Mutations in a minibinder against a bacterial thioredoxin family protein

The binder covers a surface of a bacterial thioredoxin family protein made up of a methionine-bearing helix, the loop that follows it, and a neighbouring stretch of strand and loop.

Target sequence: MEIKILGGGCSKCERLERLAREAASEVGAEAMFTKVKEMSEIMAYDIASTPALVINEEVKSSGRLPRKEEIAEWIRAARGAATQGL

Starting binder, 93 residues: SGLEKQYKSPAAIRRFIRAIKRYAREFRRIAARLDAGDDEELPEDPELPEQHKEFLRDLRAHYKKLSKRERRRYKRQVMRVFRRLIRRFERLQ

Here is the predicted structure of the unmutated complex.
């Protein structure tokens, strides 16, 4: 699965990335992490604030720091959906 | 989608739509001032949520760096995003 962190590199963006990496590790999920910092690329997503968390091209959060437990739930759901498709 | 699940009531959806419409007007105002050569930062709209104010600052900073042609393209892109958000949430009502 692909996990993207949208934002210009602020402290909240760094905290979001850390939380998402920790959540993926706790779930035991294979994930590719991408940081999207260019505003023109960020505006390819339907958001009105950063930081934003995107999993498999779906915006999960925007303008807030989700709890690590929320991110873990989203990662589990994304992994379950992928395995069902095979 | 996952983002819409945070909005649990019709009232919350309506508040979000109003906020995005206000945010779109504020972005247009900022862009118009920069296009006119006015680089002074004005007081921010106190009714906007803090996370929207922060994003407007980032949009402003990026917009300042753009050429005239790039600014026109970027404005269209940003406004498309806001319109899609509004329509998407209006469908939930």
């Amino acid at each position: 699965m692909e996990i993207k962190i949208l934002g210009g590199g602020c402290s909240k963006c760094e905290r979001l990335e850390r939380l998402a990496r920790e959540a993926a590790s706790e779930v035991g999920a294979e994930a590719m992490f991408t940081k999207v910092k260019e505003m023109s690329e960020i505006m390819a997503y339907d958001i009105a604030s950063t930081p934003a968390l995107v999993i498999n091209e779906e915006v999960k959060s925007s303008g807030r720091l989700p709890r690590k437990e929320e991110i873990a739930e989203w990662i589990r759901a994304a992994r379950g959906a992928a395995t069902q498709g095979l | 989608s996952g983002l819409e699940k945070q909005y649990k009531s019709p009232a919350a959806i309506r508040r979000f739509i109003r906020a995005i419409k206000r945010y779109a007007r504020e972005f247009r105002r900022i862009a118009a001032r920069l296009d006119a050569g006015d680089d002074e930062e004005l007081p921010e709209d106190p009714e906007l949520p803090e996370q929207h104010k922060e994003f407007l600052r980032d949009l402003r900073a990026h917009y300042k760096k753009l050429s005239k042609r790039e600014r026109r393209r970027y404005k269209r892109q940003v406004m498309r995003v806001f319109r899609r958000l509004i329509r998407r949430f209006e469908r939930l009502q």

Binder helices 3 and 4 lie against Met39 and Met43 of the target helix and against the target loop from Asp46 to Thr50. Helix 2 reaches target Ala48, and helix 1 meets the target between Glu58 and Arg64. Every structure and binding label here is a prediction from a modelled interface, not a measurement. Each mutant is compared with the parent, meaning the best design up to that point.

1. Is the Y23K/R84K mutant a gain, a loss or neutral for binding? Result: Neutral, by prediction. Binder Lys23 keeps the tyrosine's contact with target Ala48 and the hydrogen bond to its backbone. Binder Lys84, positive like the arginine it replaces, keeps the salt bridge to target Asp46. Both lysines seem to do the existing jobs, and the parent stays.

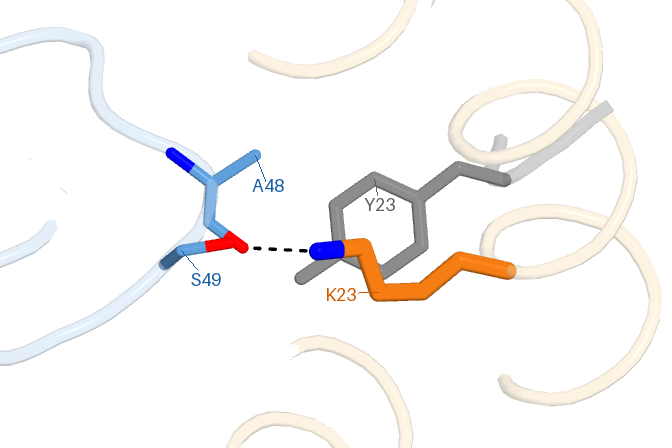
Y23K beside target Ala48 and Ser49, with the old side chain gray, the new one orange and target residues blue. Only one of the repeated predictions is pictured each time, with dashes for its possible hydrogen bonds; a bond that most other predictions lack is treated as absent in the text.

2. Is Q51L/L59Y harmful or helpful to the complex? Result: Predicted to be harmful. On the parent's helix 3, Gln51 rests against target Ser49, and Leu59 against both target methionines. The mutant cannot be placed reliably, so its contacts are unknown. Losing a polar group by the loop or crowding the methionines could each be responsible.

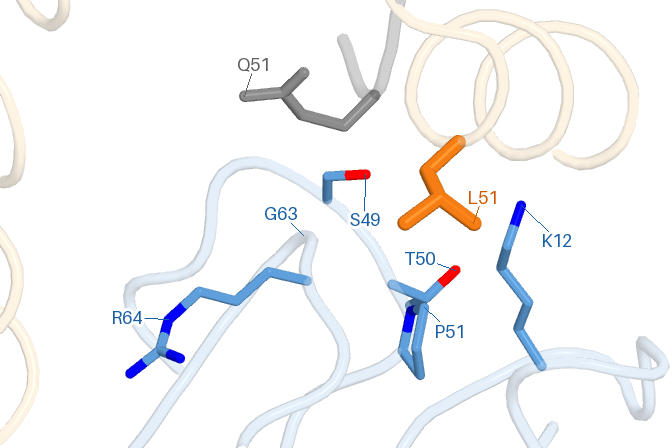
Q51L with nearby target residues, including Ser49, Thr50 and Gly63.

3. Does Y74F make this a better or a worse binder? Result: A far better binder, as modelled. On binder helix 4, Phe74 touches target Met39 and Met43 just as tyrosine does, so the contacts alone do not explain the gain. One inference is that removing the hydroxyl avoids burying a polar group against these nonpolar side chains. This mutant becomes the parent.

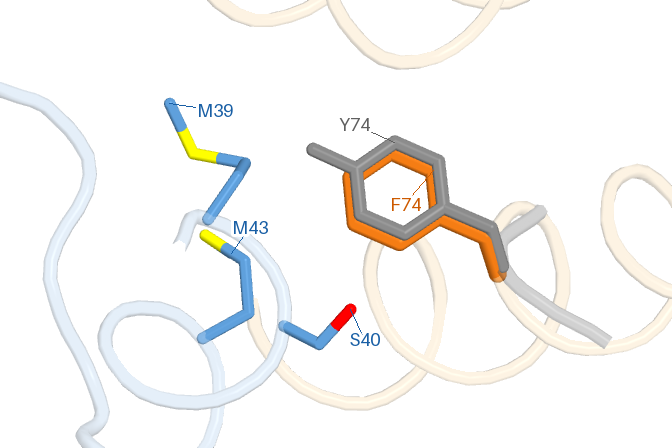
Y74F beside target Met39, Ser40 and Met43.

4. Which label fits Y23E/F55I: gain, loss or neutral? Result: A large predicted loss. In the parent, Phe55 on helix 3 spans target Met39, Met43, Ala48, Ser49 and Thr50, while Tyr23 hydrogen-bonds to the Ala48 backbone. No dependable structure emerges for the mutant complex. Isoleucine lacks the ring's reach and glutamate adds a charge by the loop, but their effects cannot be separated.

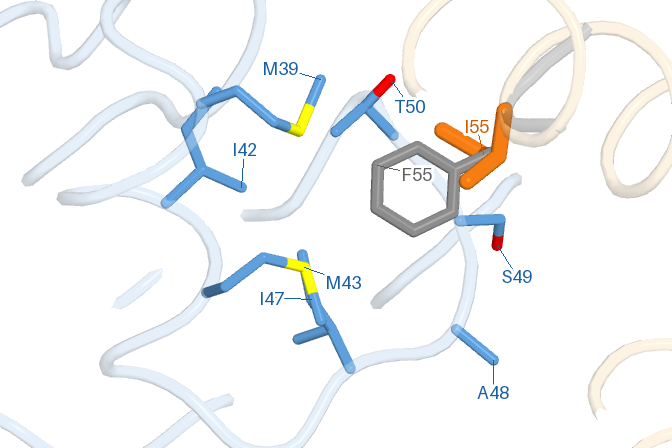
F55I, overlaid on the parent's pose, near target Met39, Met43 and Ile47 to Thr50.

5. Does Q51Y/F55K help or harm the complex? Result: It is expected to harm it greatly. The parent's Gln51 touches target Ser49 and Gly63, a helical turn away from binder Phe55. The mutations enlarge the first side chain and put a charge in place of the second's nonpolar ring. Either might disrupt the fit, though the mutant's placement is too uncertain to tell.

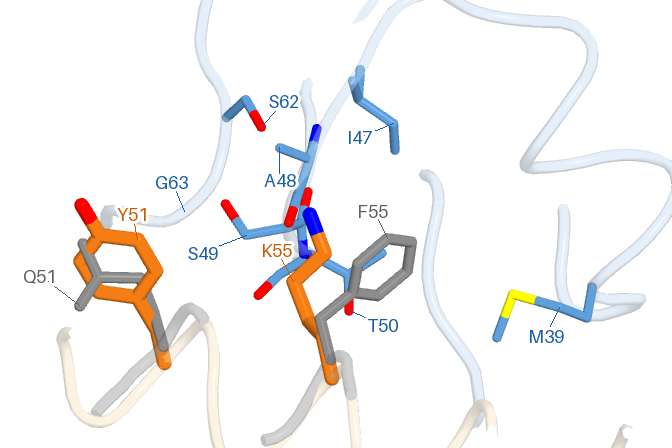
F55K and Q51Y, overlaid on the parent's pose, near target Met39, Ser49 and Gly63.

6. Would you judge G2E/V78Y a better or a worse binder? Result: Far worse, by prediction. Binder Glu2 keeps glycine's backbone hydrogen bond to target Glu58 and also reaches target Lys60 and Trp74. Tyr78 on helix 4 touches target Met43, as valine does, but binder Phe55 and Leu59 lose that methionine, and Gln77 loses its bond to the target's Ser40 backbone. This suggests crowding around Met43, although neither mutation is tested alone.

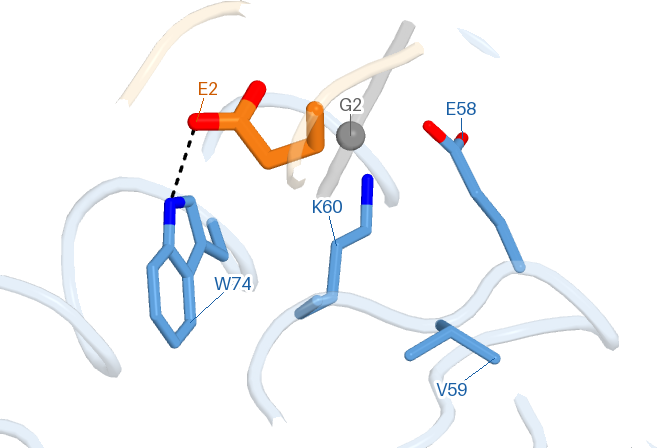
G2E beside target Glu58, Val59, Lys60 and Trp74.

7. Is F55S a gain, a loss or neutral for binding? Result: A large computed loss. Binder Ser55 touches target Ser49 and hydrogen-bonds to the Thr50 backbone, but gives up the ring's contacts with Met39, Met43 and Ala48. Binder Leu59 and Phe74 also lose target Met43. New hydrogen bonds apparently cannot replace a ring that fills the space between the target's helix and loop.

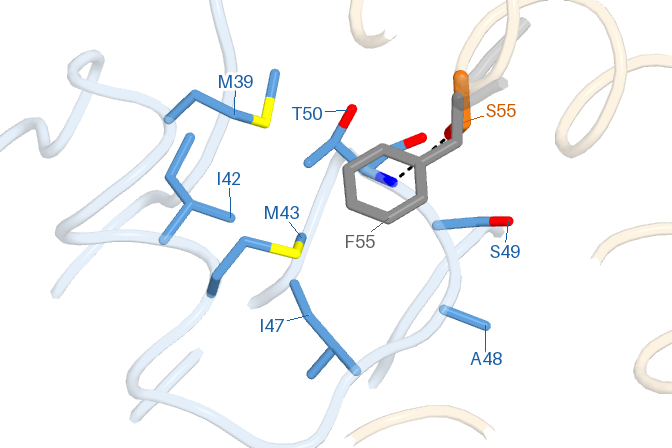
F55S among target Met39, Met43, Ala48, Ser49 and Thr50.

8. Is Q77R/L85K harmful or helpful to the complex? Result: Very harmful, as modelled. On the parent's helix 4, Gln77 hydrogen-bonds to the backbone of target Ser40 and Met43, and Leu85 lies against target Asp46 and Ile47. The mutant has no trustworthy placement. Its two positive side chains may sacrifice those bonds and that nonpolar contact, despite the acidic Asp46 nearby.

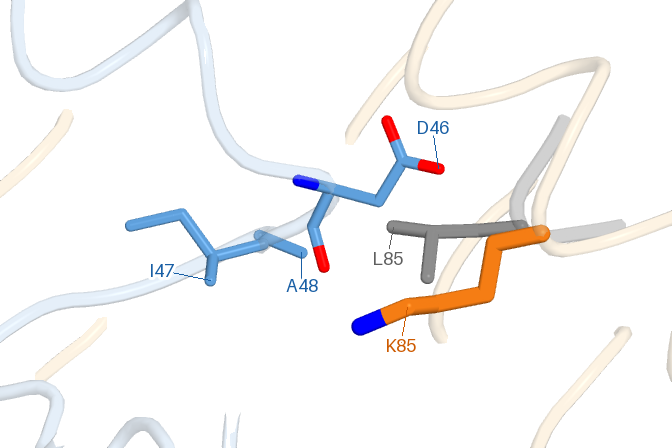
L85K, overlaid on the parent's pose, near target Asp46, Ile47 and Ala48.

9. Does H52Y/V78W give a better or a worse binder? Result: A far worse one is predicted. On helix 3, Tyr52 sits against target Ala48 and Ser49, which histidine only grazes, and binder Trp78 retains target Met43. As in mutant 6, however, binder Phe55 and Leu59 lose Met43, and Gln77 loses its bond to target Ser40. Both mutants put a large ring at 78, which is consistent with crowding but does not isolate the cause.

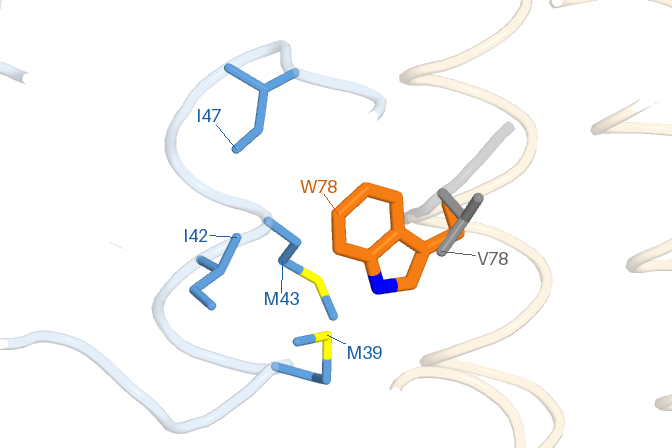
V78W beside target Met39, Ile42, Met43 and Ile47.

10. How would you label G2E/Q6E: gain, loss or neutral? Result: Predicted to be neutral. On helix 1, Glu2 trades the backbone bond to target Glu58 for contacts with Lys60 and Trp74. Binder Glu6 forms a salt bridge with target Arg64, where glutamine makes a hydrogen bond. These exchanges may roughly cancel, since charged groups give up favourable contact with water in order to pair.

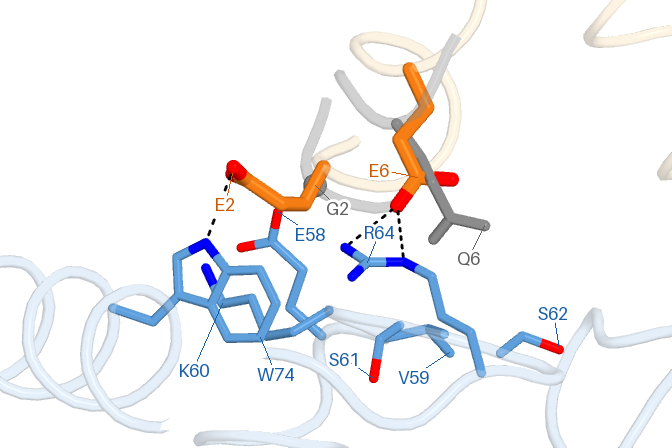
G2E and Q6E near target Glu58, Lys60, Arg64 and Trp74.

11. Does I20V harm or help the complex? Result: Neither; modelled binding is about the same. Ile20 on binder helix 2 only brushes target Ala48, and so does the smaller valine. Removing one carbon probably costs little at such a marginal contact.

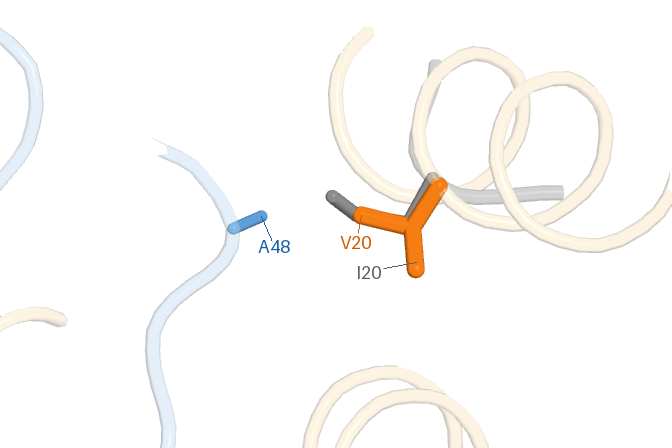
I20V near target Ala48.

12. Could you assess whether K53R makes a better or a worse binder? Result: Neither; it is expected to stay comparable. Position 53 on binder helix 3 makes no lasting contact with the target as lysine or arginine, and the positive charge is conserved. The parent still carries only Y74F.

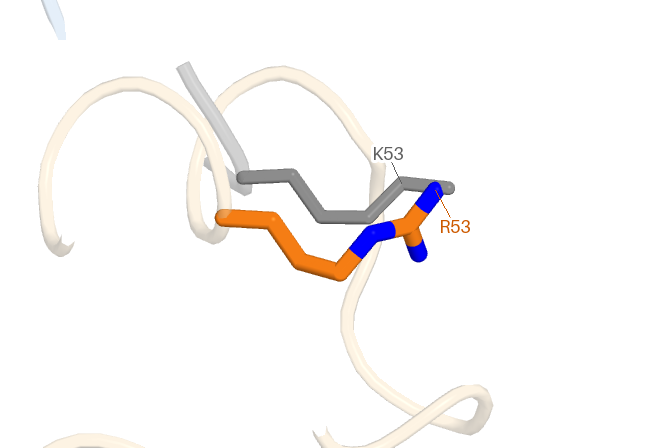
K53R, with no target residue close enough to be drawn.

13. Is V81M a gain, a loss or neutral for binding? Result: A predicted loss. Val81 on helix 4 touches target Met43 and Asp46, and methionine extends to Ile47 as well. Contacts also appear elsewhere, yet binder Leu59 loses target Met43. The longer side chain may disturb the fit around that methionine by more than the additions repay.

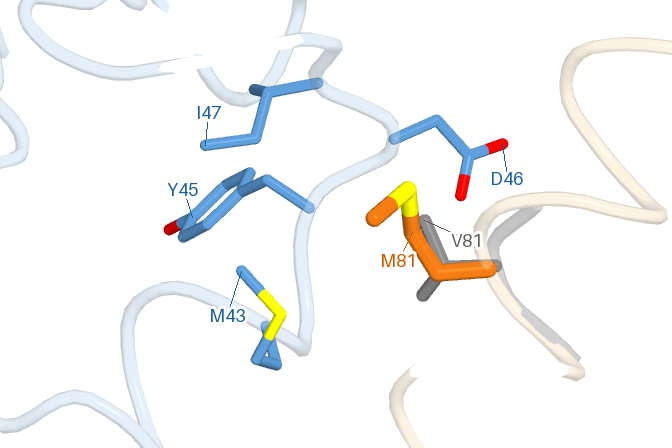
V81M beside target Met43, Tyr45, Asp46 and Ile47.

14. Is F82Y harmful or helpful to the complex? Result: Neither; the prediction is roughly neutral. Phe82 on helix 4 touches target Ala48, whereas tyrosine has no consistent target partner. Binder Tyr23 also loses its hydrogen bond to the Ala48 backbone, which suggests that these two interactions contribute little on balance.

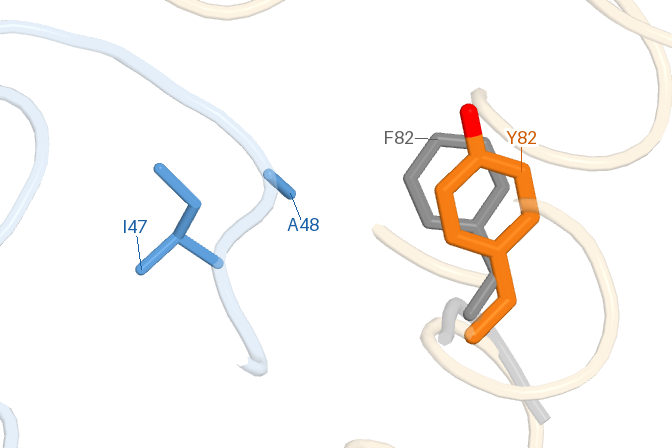
F82Y near target Ile47 and Ala48.

15. Does L3V/Q6S turn this into a better or a worse binder? Result: Neither; computed binding stays comparable. Binder Leu3 lies on target Val59 and Ser61, while valine meets Ser61 and Ser62. The short Ser6 gives up glutamine's hold on target Arg64, and binder Arg88 gains a salt bridge to target Asp46. This part of helix 1 appears tolerant of smaller side chains.

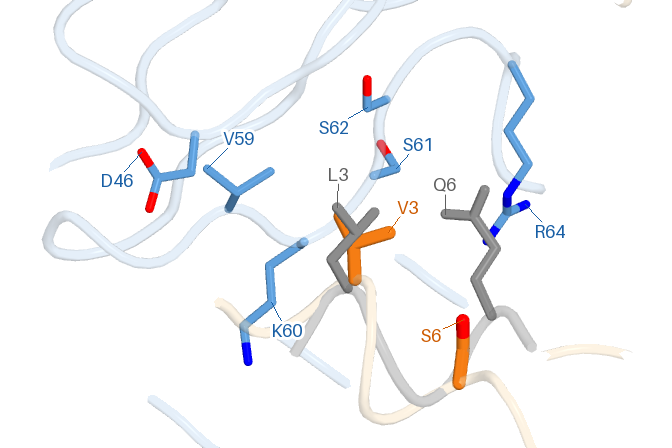
L3V and Q6S near target Val59, Ser61, Ser62 and Arg64.

16. Which label fits D58Q: gain, loss or neutral? Result: Neutral, as modelled. Asp58 on helix 3 skims target Met39 and Thr50, and the longer, uncharged glutamine settles against Met39. A polar amide probably gains little from lying on a methionine.

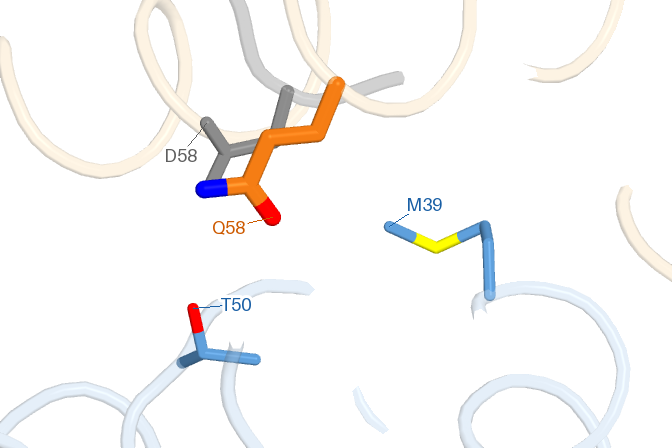
D58Q beside target Met39 and Thr50.

17. Does Q6I/F55K help or harm the complex? Result: Great harm is predicted. The mutant cannot be positioned with confidence. Binder Ile6 cannot make glutamine's side-chain hydrogen bond to target Arg64, and Lys55 removes the ring from the target methionines. The pair is not separated here, but the outcome matches that of every other mutant lacking Phe55.

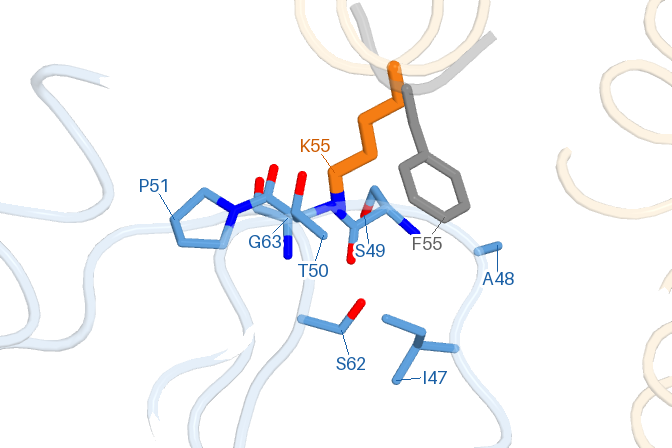
F55K, overlaid on the parent's pose, near target Ile47 to Pro51, Ser62 and Gly63.

18. Would you judge Q51N a better or a worse binder? Result: Neither; predicted binding is comparable. Binder Gln51 leans on target Ser49 and Gly63, whereas the shorter asparagine hydrogen-bonds to Ser49. Either amide seems to suit this polar spot.

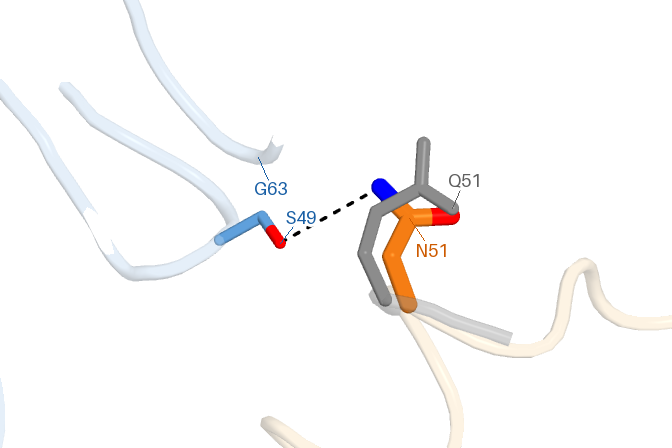
Q51N beside target Ser49 and Gly63.

19. Is Y23M/K53R a gain, a loss or neutral for binding? Result: A large predicted gain. Binder Met23 touches target Ala48 without tyrosine's hydrogen bond, and Arg53 still has no regular target partner. Binder Phe55 adds target Ile47, Asp58 meets target Met39, and Gln6 bonds to the target's Ser62 backbone. Since K53R alone is neutral, Y23M is the likely cause, perhaps because a flexible, uncharged side chain lets the loop settle closer. This mutant becomes the parent.

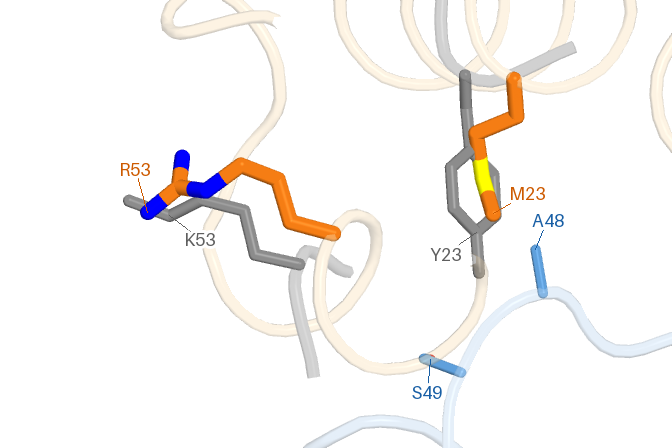
Y23M and K53R, shown with target Ala48 and Ser49.

The best design overall is mutant 19, which carries Y23M, K53R and Y74F. It is predicted to bind far better than the start, and its interface is modelled with confidence.

Final sequence: SGLEKQYKSPAAIRRFIRAIKRMAREFRRIAARLDAGDDEELPEDPELPEQHREFLRDLRAHYKKLSKRERRRFKRQVMRVFRRLIRRFERLQ

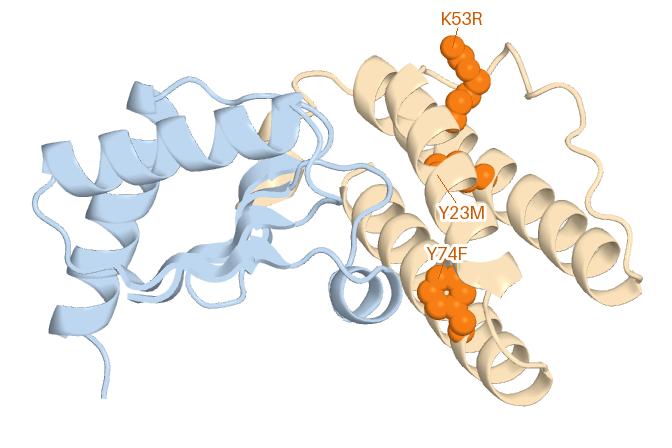
The final complex, with the target pale blue, the binder pale orange and the side chains changed by Y23M, K53R and Y74F as orange spheres.

Against this target, the predictions favor a snug nonpolar cover over its Met39, Met43 and the loop around Ala48. Binder Phe55 bridges helix and loop, with Leu59 and Phe74 alongside on the methionines. Phenylalanine at binder position 74 and methionine at 23 are both preferred to tyrosine, and compact valines suit 78 and 81.

Around this core, the favored design keeps Gln77 bonded to the target backbone, Leu85 on the target loop, a positive residue at 84 facing target Asp46, and an amide at 51 by target Ser49. Binder positions 3, 6, 20, 53, 58 and 82 accept some substitutions with little predicted effect.

The predictions argue against replacing Phe55 or lengthening Val81. With less certainty, because the evidence comes from paired mutations, they also disfavor large rings at 59 or 78 and positive charges at 77 and 85. Added contacts at the rim are not expected to make up for a disturbed fit around target Met43.